Designing a minibinder for a bacterial SCP2 domain

Our target is an SCP2 domain-containing protein from bacteria, and the sequence here may be just one domain of it.

Target sequence: MGFMYPSAEWMKELKRICNEDGEFKNSVGKFKGSFVFQVLPEPGKLEKPAFLKFAIADGSATDAGAAETLDELGDVDYVLEGNYTIWKEVISGKREPLRSIMTRKLKVTKGKQLTLLKNTKMAMRMISNSVKVSSVFADE

We begin with a helical minibinder of 80 residues.

Starting design: DERAAEKMRRVLEMYIRLAAAAVRRAARGGYTDEDREDLRELLANADDVLRTAREQLGEEERGEMEELFREMRELVREYL

Co-folded model of the target and the binder:
């Protein structure tokens, strides 16, 4: 069984994997923050935008979900925006997340980019765990 | 503090390494319009990061970072 990306179920599986991963806990350290990963549509691949929520505090993932609008997810600290293809490549381990931020393939539209760039271990561990999700993509 | 400055130096050095890699690709004749756009976005983003970093660094560290950024701009200028 797989989890459709992007979806709330996909994010909840990522949360489960992260919370079972001691290395994720170490990589988070004292970081505390809530994210929305905004997935822009691409015709023929993703027809509607998706807003994926992931919150981190106290060494663990504390919230995960999805919505079709940002307003539905409340107040969050960071928003990272990218199109479906870029996000699919990032969560599949085929595109480096920090490089994507630095070249603006992923745009930080809310929150301080420098703070995210200084947390390279956390970003890399989140991606390592996202690769472990049994993902299903509608365009495949 | 020193840990904050060290992390910031590492962030700026990541930009320099990416710019250097793009220059090496250009020298080898595989440089595309997408590569050029990525380099322009990298430089614009690095400018924003350096501006924020200046607010958080002491005078000596600021001077070092500004010199690294200047060197990065010179490295890439003819490939933009």
């Amino acid at each position: 069984m797989g989890f459709m990306y992007p979806s709330a179920e996909w994010m909840k599986e990522l949360k489960r994997i992260c919370n079972e991963d001691g290395e994720f806990k170490n990589s988070v350290g004292k970081f505390k923050g809530s994210f929305v990963f905004q997935v822009l549509p691409e015709p023929g691949k993703l027809e509607k935008p998706a807003f994926l929520k992931f919150a981190i505090a106290d060494g663990s993932a504390t919230d995960a979900g999805a919505a079709e609008t940002l307003d539905e997810l409340g107040d969050v600290d960071y928003v990272l925006e990218g199109n479906y293809t870029i996000w699919k490549e990032v969560i599949s381990g085929k595109r480096e997340p920090l490089r994507s931020i630095m070249t603006r393939k992923l745009k930080v539209t809310k929150g301080k980019q420098l703070t995210l760039l200084k947390n390279t271990k956390m970003a890399m561990r989140m991606i390592s765990n996202s690769v472990k999700v049994s993902s299903v993509f509608a365009d495949e | 503090d020193e840990r904050a400055a060290e992390k910031m130096r590492r962030v700026l050095e990541m930009y320099i390494r990416l710019a250097a890699a793009a220059v090496r690709r250009a020298a080898r004749g595989g440089y595309t319009d997408e590569d050029r756009e990525d380099l322009r976005e990298l430089l614009a983003n690095a400018d924003d990061v350096l501006r924020t970093a200046r607010e958080q660094l002491g005078e000596e560290e600021r001077g070092e970072m500004e010199e690294l950024f200047r060197e990065m701009r010179e490295l890439v200028r003819e490939y933009l």

The site combines the target's helical residues R99, I101, M102, T103, Q113, L114, L117 and K118 with the loop residues R95, R104, K105 and K112. The binder faces it with its first two helices. Nobody has measured binding here, so every structure and outcome you will meet is a computed prediction. Each candidate is made from, and compared with, the best design so far, which we will call the template.

We open with the binder edits M8L, V11D and Q56Y. One would expect this variant to bind far more weakly than the template. On helix 1 of the template, M8 rests against the target's L114, and V11 against L114, L117 and K118, while Q56 on helix 2 only grazes the site. The variant has no reliable placement on the target. Putting a charged aspartate among leucines is a plausible cause, but the three edits cannot be separated.

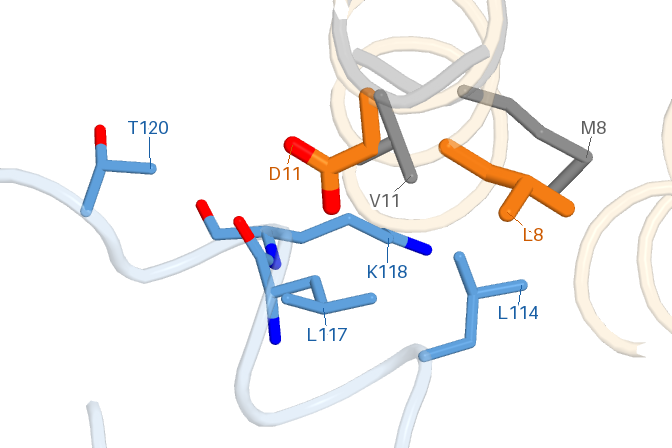
V11D and M8L, laid onto the template's pose near target L114, L117, K118 and T120, with old side chains gray, new ones orange and target residues blue. Only one of the repeated predictions is pictured each time, with dashes for its possible hydrogen bonds; the discussion ignores those that don't recur across predictions.

Next comes M14I, on helix 1. Judged against the template, its predicted hold is much looser. The binder's M14 lies against the target's M102, and with isoleucine the complex becomes uncertain. Both side chains are nonpolar, so shape may be the issue: methionine is long and flexible, whereas isoleucine branches right beside the backbone.

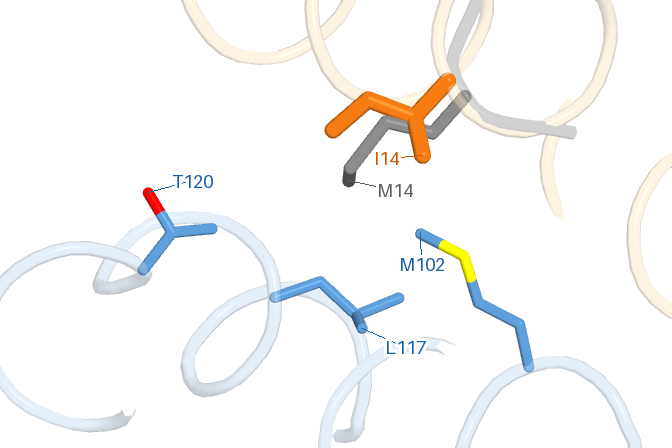
M14I with target M102, L117 and T120.

Now take N45Y, on helix 2. Of the two, template and variant, the better predicted binder is the template, by a wide margin. The binder's N45 hydrogen-bonds to the backbone of the target's I101 and M102 and to Q113, and it leans on R104. A small amide can both donate and accept hydrogen bonds at close quarters. A tyrosine ring probably cannot reproduce that geometry, and no dependable pose emerges.

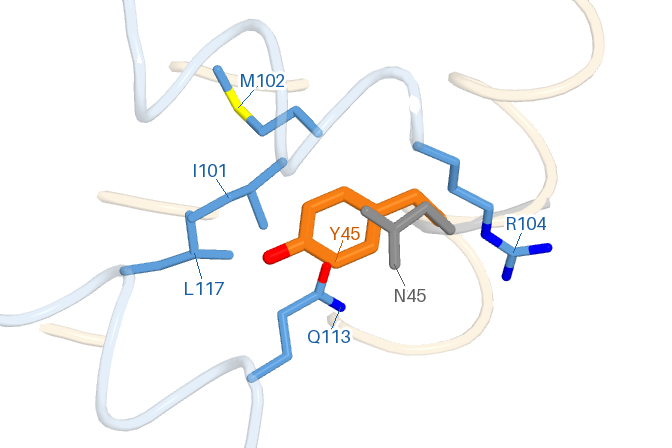
N45Y, laid onto the template's pose, with target I101, M102, R104, Q113 and L117.

At the same position we have N45F. In the prediction, this variant seems to bind far less strongly than the template. Phenylalanine is bulky and has no polar group to offer the target's backbone or Q113, which may be why its complex is also unresolved.

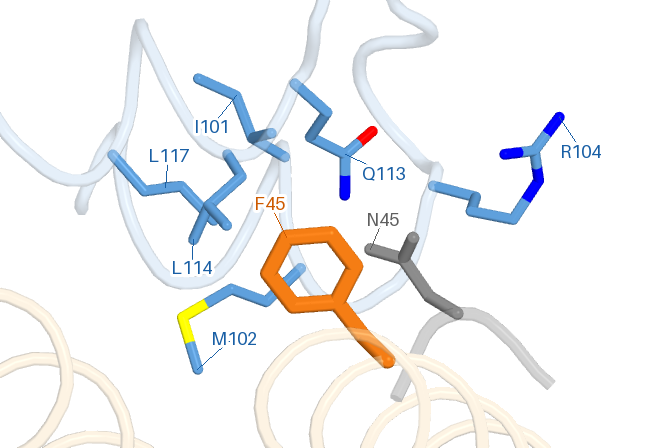
N45F with target I101, M102, R104, Q113, L114 and L117.

The following candidate combines R25A, E41M and A44P. We would expect much weaker binding than with the template. On helix 1, R25 sits near a like charge, the target's R99. On helix 2, E41 touches T103 and forms a salt bridge with R104, which A44 just brushes. The variant finds no convincing position. Any relief from removing R25 could be outweighed by losing the salt bridge or by putting proline inside a helix, and we cannot tell which.

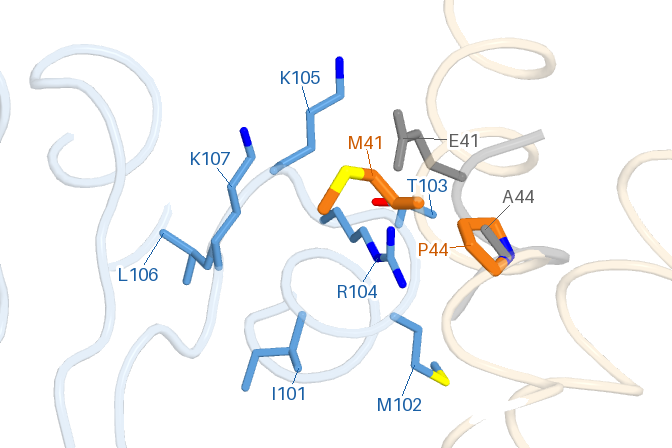
E41M and A44P, laid onto the template's pose, beside the target stretch from I101 to K107.

Back on helix 1, consider Y15K. Its computed grip is far looser than the template's. The ring of the binder's Y15 lies against the target's M102 and L117, while the lysine variant cannot be placed with any assurance. The likely trouble is that a flat, largely nonpolar surface gives way to a positive charge, at a site already rich in arginine and lysine.

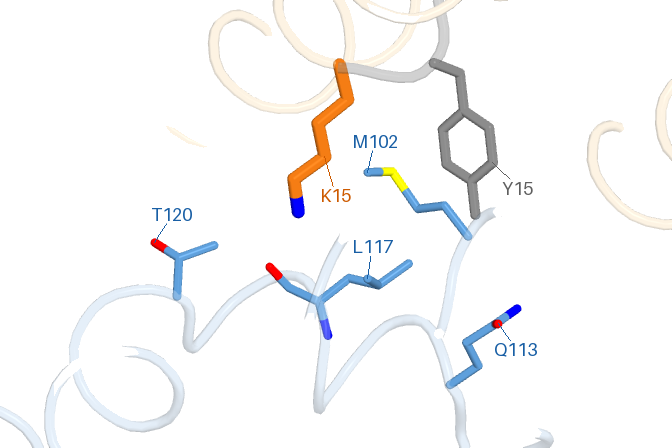
Y15K, laid onto the template's pose, with target M102, Q113, L117 and T120.

Then there is D48A, on helix 2. Between this variant and the template, the prediction strongly favors the template. The binder's D48 makes a salt bridge with the target's R104. Alanine has no charge to offer, and the binding mode becomes unclear, which suggests that this pairing helps to position the helix.

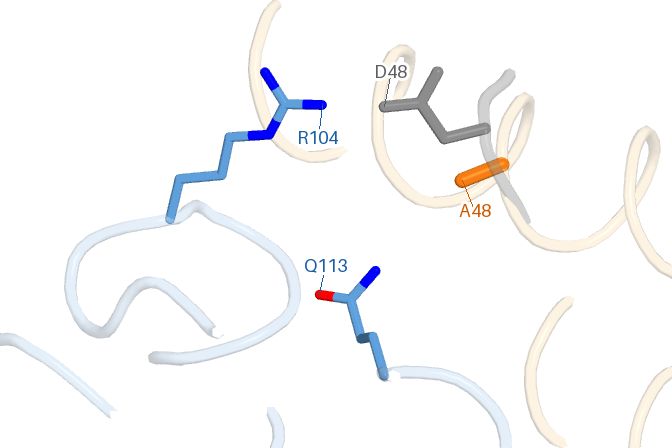
D48A, laid onto the template's pose, with target R104 and Q113.

Toward the start of that helix we try E34I. The modelled variant appears to bind much less strongly than the template. The binder's E34 pairs with K105 on a target loop, and with isoleucine there is no trustworthy pose. A nonpolar side chain is presumably a poor partner for the lysine's charged tip.

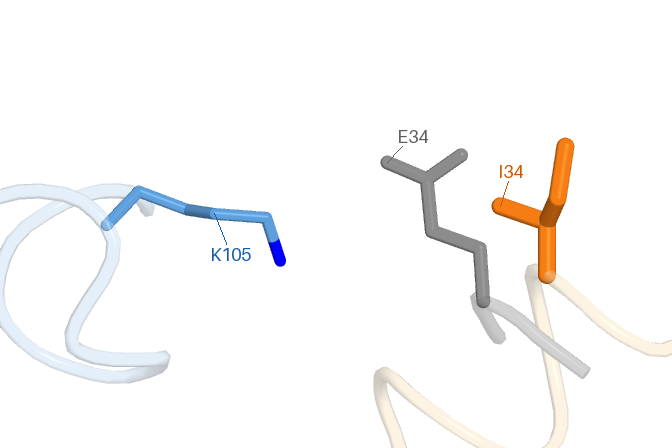
E34I with target K105.

Our next edit is L42Y, also on helix 2. One would expect it to bind far more weakly than the template. The binder's L42 nestles against the target's M102, as do M14, Y15 and L18 from helix 1. Tyrosine leaves the docking in doubt, perhaps because a larger, rigid ring with a polar tip crowds this shared space.

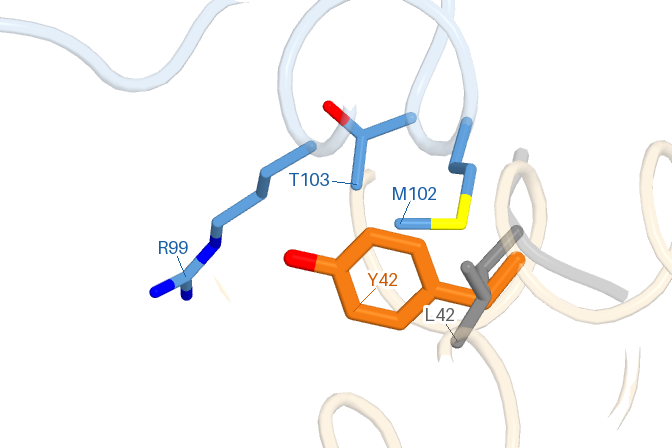
L42Y, laid onto the template's pose, with target R99, M102 and T103.

Now we make N45F, D48Q and T52I together, along helix 2. Against the template, the predicted hold is much looser. The original residues supply the amide's hydrogen bonds, the salt bridge to the target's R104 and a contact with L114, and the variant has no settled arrangement. N45F did this by itself, so we learn little about the other two edits, except that they do not rescue it.

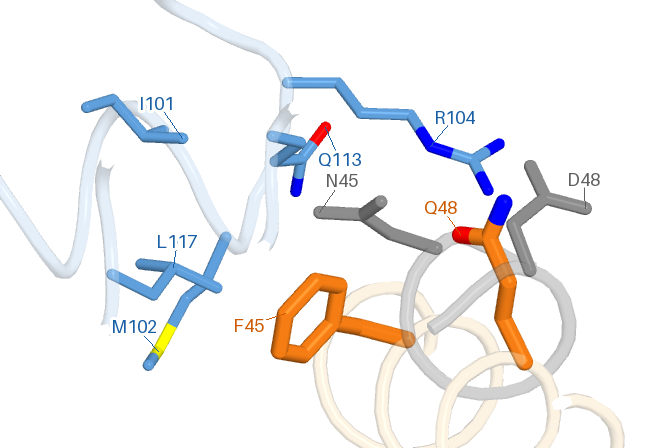
N45F and D48Q with target I101, M102, R104, Q113 and L117.

Another combination is M8F, R25Y and E34D. Of the two designs, the template is by far the better predicted binder. These edits alter the binder's contact with L114, its like charge near R99 and its salt bridge to K105, and the resulting complex is ill defined. Aspartate keeps the negative charge with less reach, and the new rings add bulk, but no single edit can be blamed.

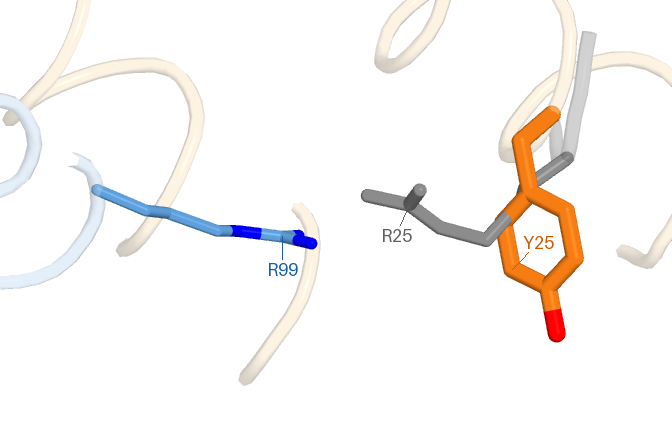
R25Y, laid onto the template's pose, with target R99.

We return to helix 1 with Y15F. This variant is predicted to bind far more strongly than the template. Phenylalanine touches the target's M102 and L117, just as tyrosine did, and the binder's M14 gains a contact with T120. The contacts alone hardly explain so large a change. Taken with Y15K, it suggests a preference for a wholly nonpolar side chain, since a hydroxyl is costly to shield from water without a partner. This variant becomes the template.

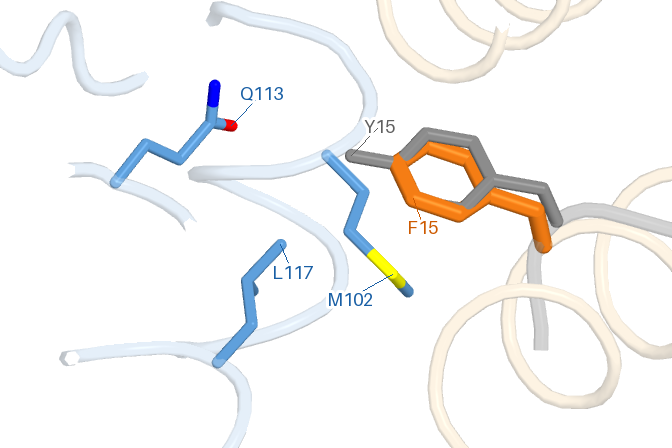
Y15F with target M102, Q113 and L117.

To it we add K7L, A53Y and L80I. One would expect tighter binding than with the template. On helix 1, K7 touched the target's K118, and L7 reaches both K118 and L114. On helix 2, A53 scarcely met L114, whereas Y53 packs against it. Position 80, at the binder's tail, makes no lasting contact either way. Meanwhile M8 loses L114, M14 loses T120 and F15 loses L117. Better cover for L114 and one less positive charge near K118 could explain the gain, though the credit belongs to the set. All three edits join Y15F in the template.

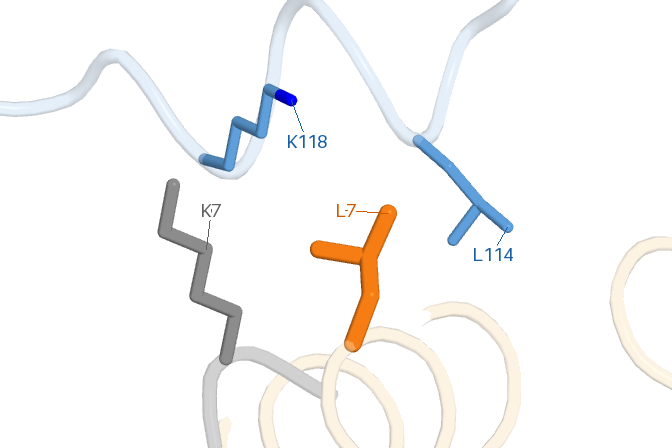
K7L with target L114 and K118.

Next is A22V, on helix 1. Its predicted hold is neither clearly firmer nor looser than the template's. Alanine had no steady contact, and valine only skims the target's R99. Elsewhere, the binder's M14 meets L98, D35 forms a salt bridge with R99 and D38 leans on that arginine, while N45 loses its hydrogen bond to I101. These shifts may cancel out, and we keep the template.

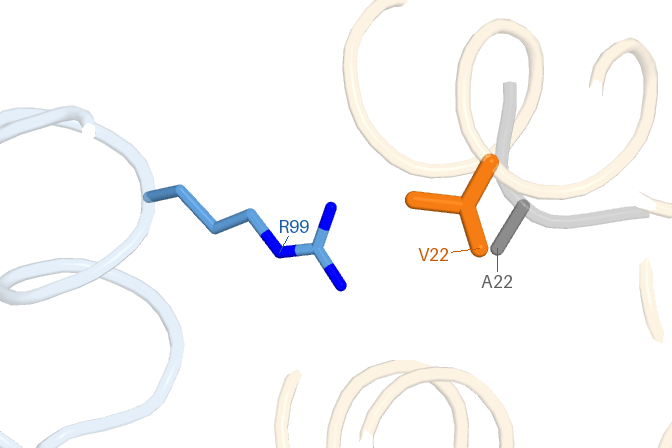
A22V with target R99.

On the same helix, take V11E. Of the two, the template is the much stronger predicted binder. Like valine, the glutamate touches the target's L114 and L117, and it adds a hydrogen bond to Q113. The binder's N45 loses its bond to I101, but that also happened with A22V at no evident cost. More probably, the new hydrogen bond cannot pay for holding a charge against the leucines.

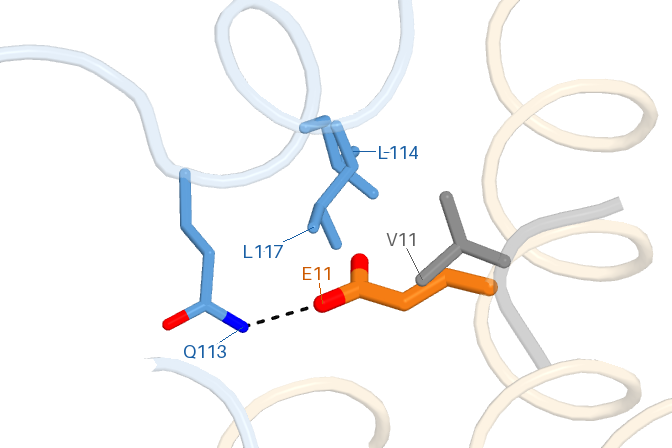
V11E with target Q113, L114 and L117.

We follow with V11E, M14I and D48E together. The model suggests that this variant binds far less strongly than the template. The original residues meet the target's leucines, M102 and R104, respectively, and the variant yields no credible pose. V11E and M14I were each damaging alone, so the effect of a longer acid at position 48 remains unknown.

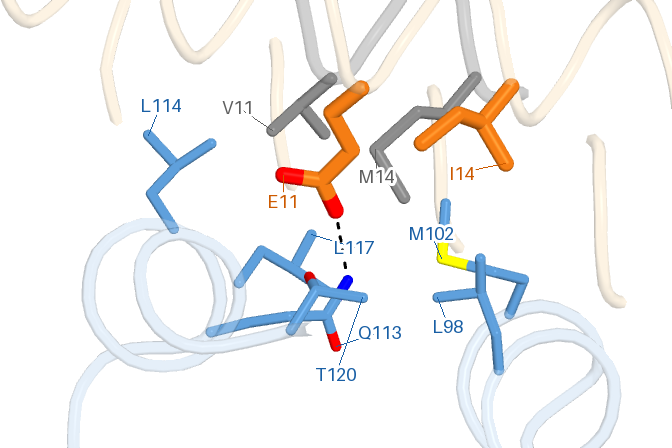
V11E and M14I with target L98, M102, Q113, L114, L117 and T120.

Now consider D47E, on helix 2. We would expect it to bind about as tightly as the template. Neither side chain keeps up any contact with the target, and the charge is unchanged, so there seems little for the interface to respond to. The template stays.

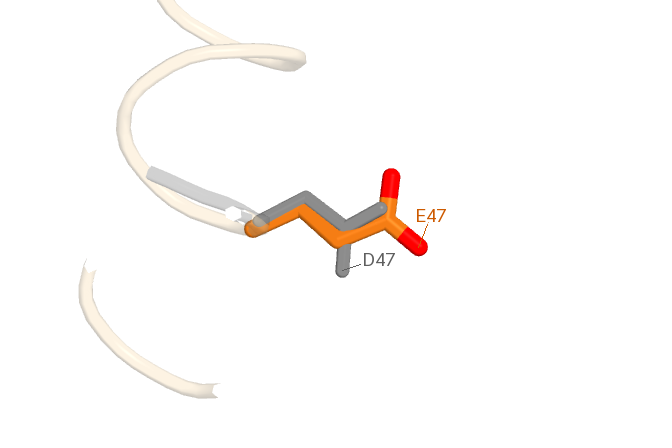
D47E, with no target residue close enough to be drawn.

We also try N45L. Judged against the template, its computed hold is far looser. Leucine is close to asparagine in size, but it cannot hydrogen-bond to the target's backbone at I101 and M102 or to Q113, and the pose is again uncertain. Bulk alone is therefore unlikely to explain the aromatic variants, since what all three replacements lack is the amide.

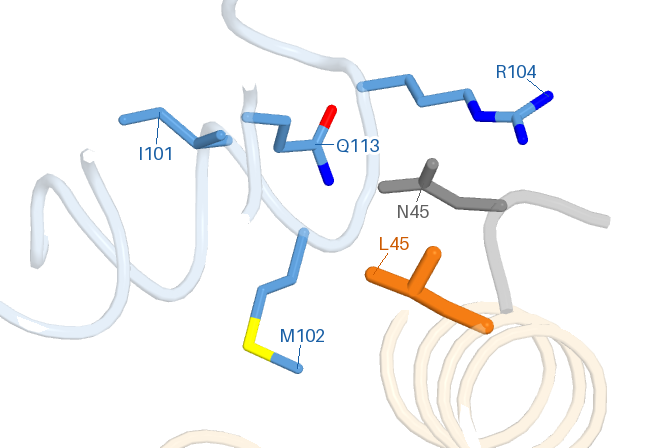
N45L with target I101, M102, R104 and Q113.

The best design overall carries K7L, Y15F, A53Y and L80I. It is predicted to bind far better than the starting design, with a confidently modelled interface.

Final design: DERAAELMRRVLEMFIRLAAAAVRRAARGGYTDEDREDLRELLANADDVLRTYREQLGEEERGEMEELFREMRELVREYI

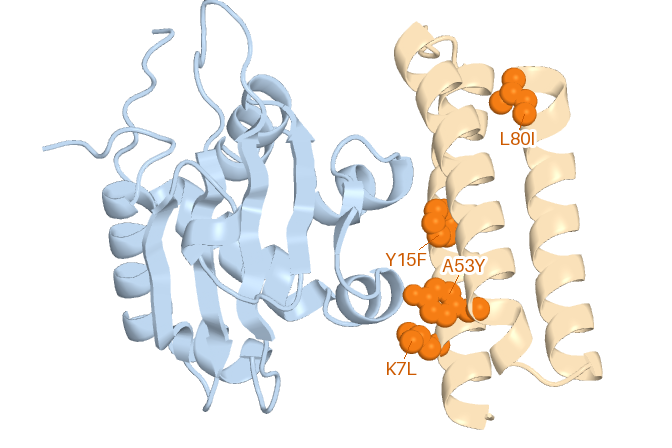
The whole final complex, with the target pale blue, the binder pale orange and the side chains that differ from the start as orange spheres.

So what does this target want? The predictions favor nonpolar cover for its M102, from the binder's M14, F15, L18 and L42, with phenylalanine at position 15 giving the clearest gain. They favor valine at position 11 against L114 and L117, with L7 and Y53 around L114, although those two were only tested as part of a set. They favor asparagine at position 45 for its hydrogen bonds, and acids facing the target's basic loop residues: E34 toward R95 and K105, D38 toward K105, and D48 toward R104.

The predictions argue against a charge at position 11 or 15, isoleucine at 14, tyrosine at 42, replacing the amide at 45 with a hydrophobic or aromatic side chain, and giving up the acid at 34 or 48. Modest changes at positions 22 and 47, at or beyond the edge of the site, are predicted to make little difference.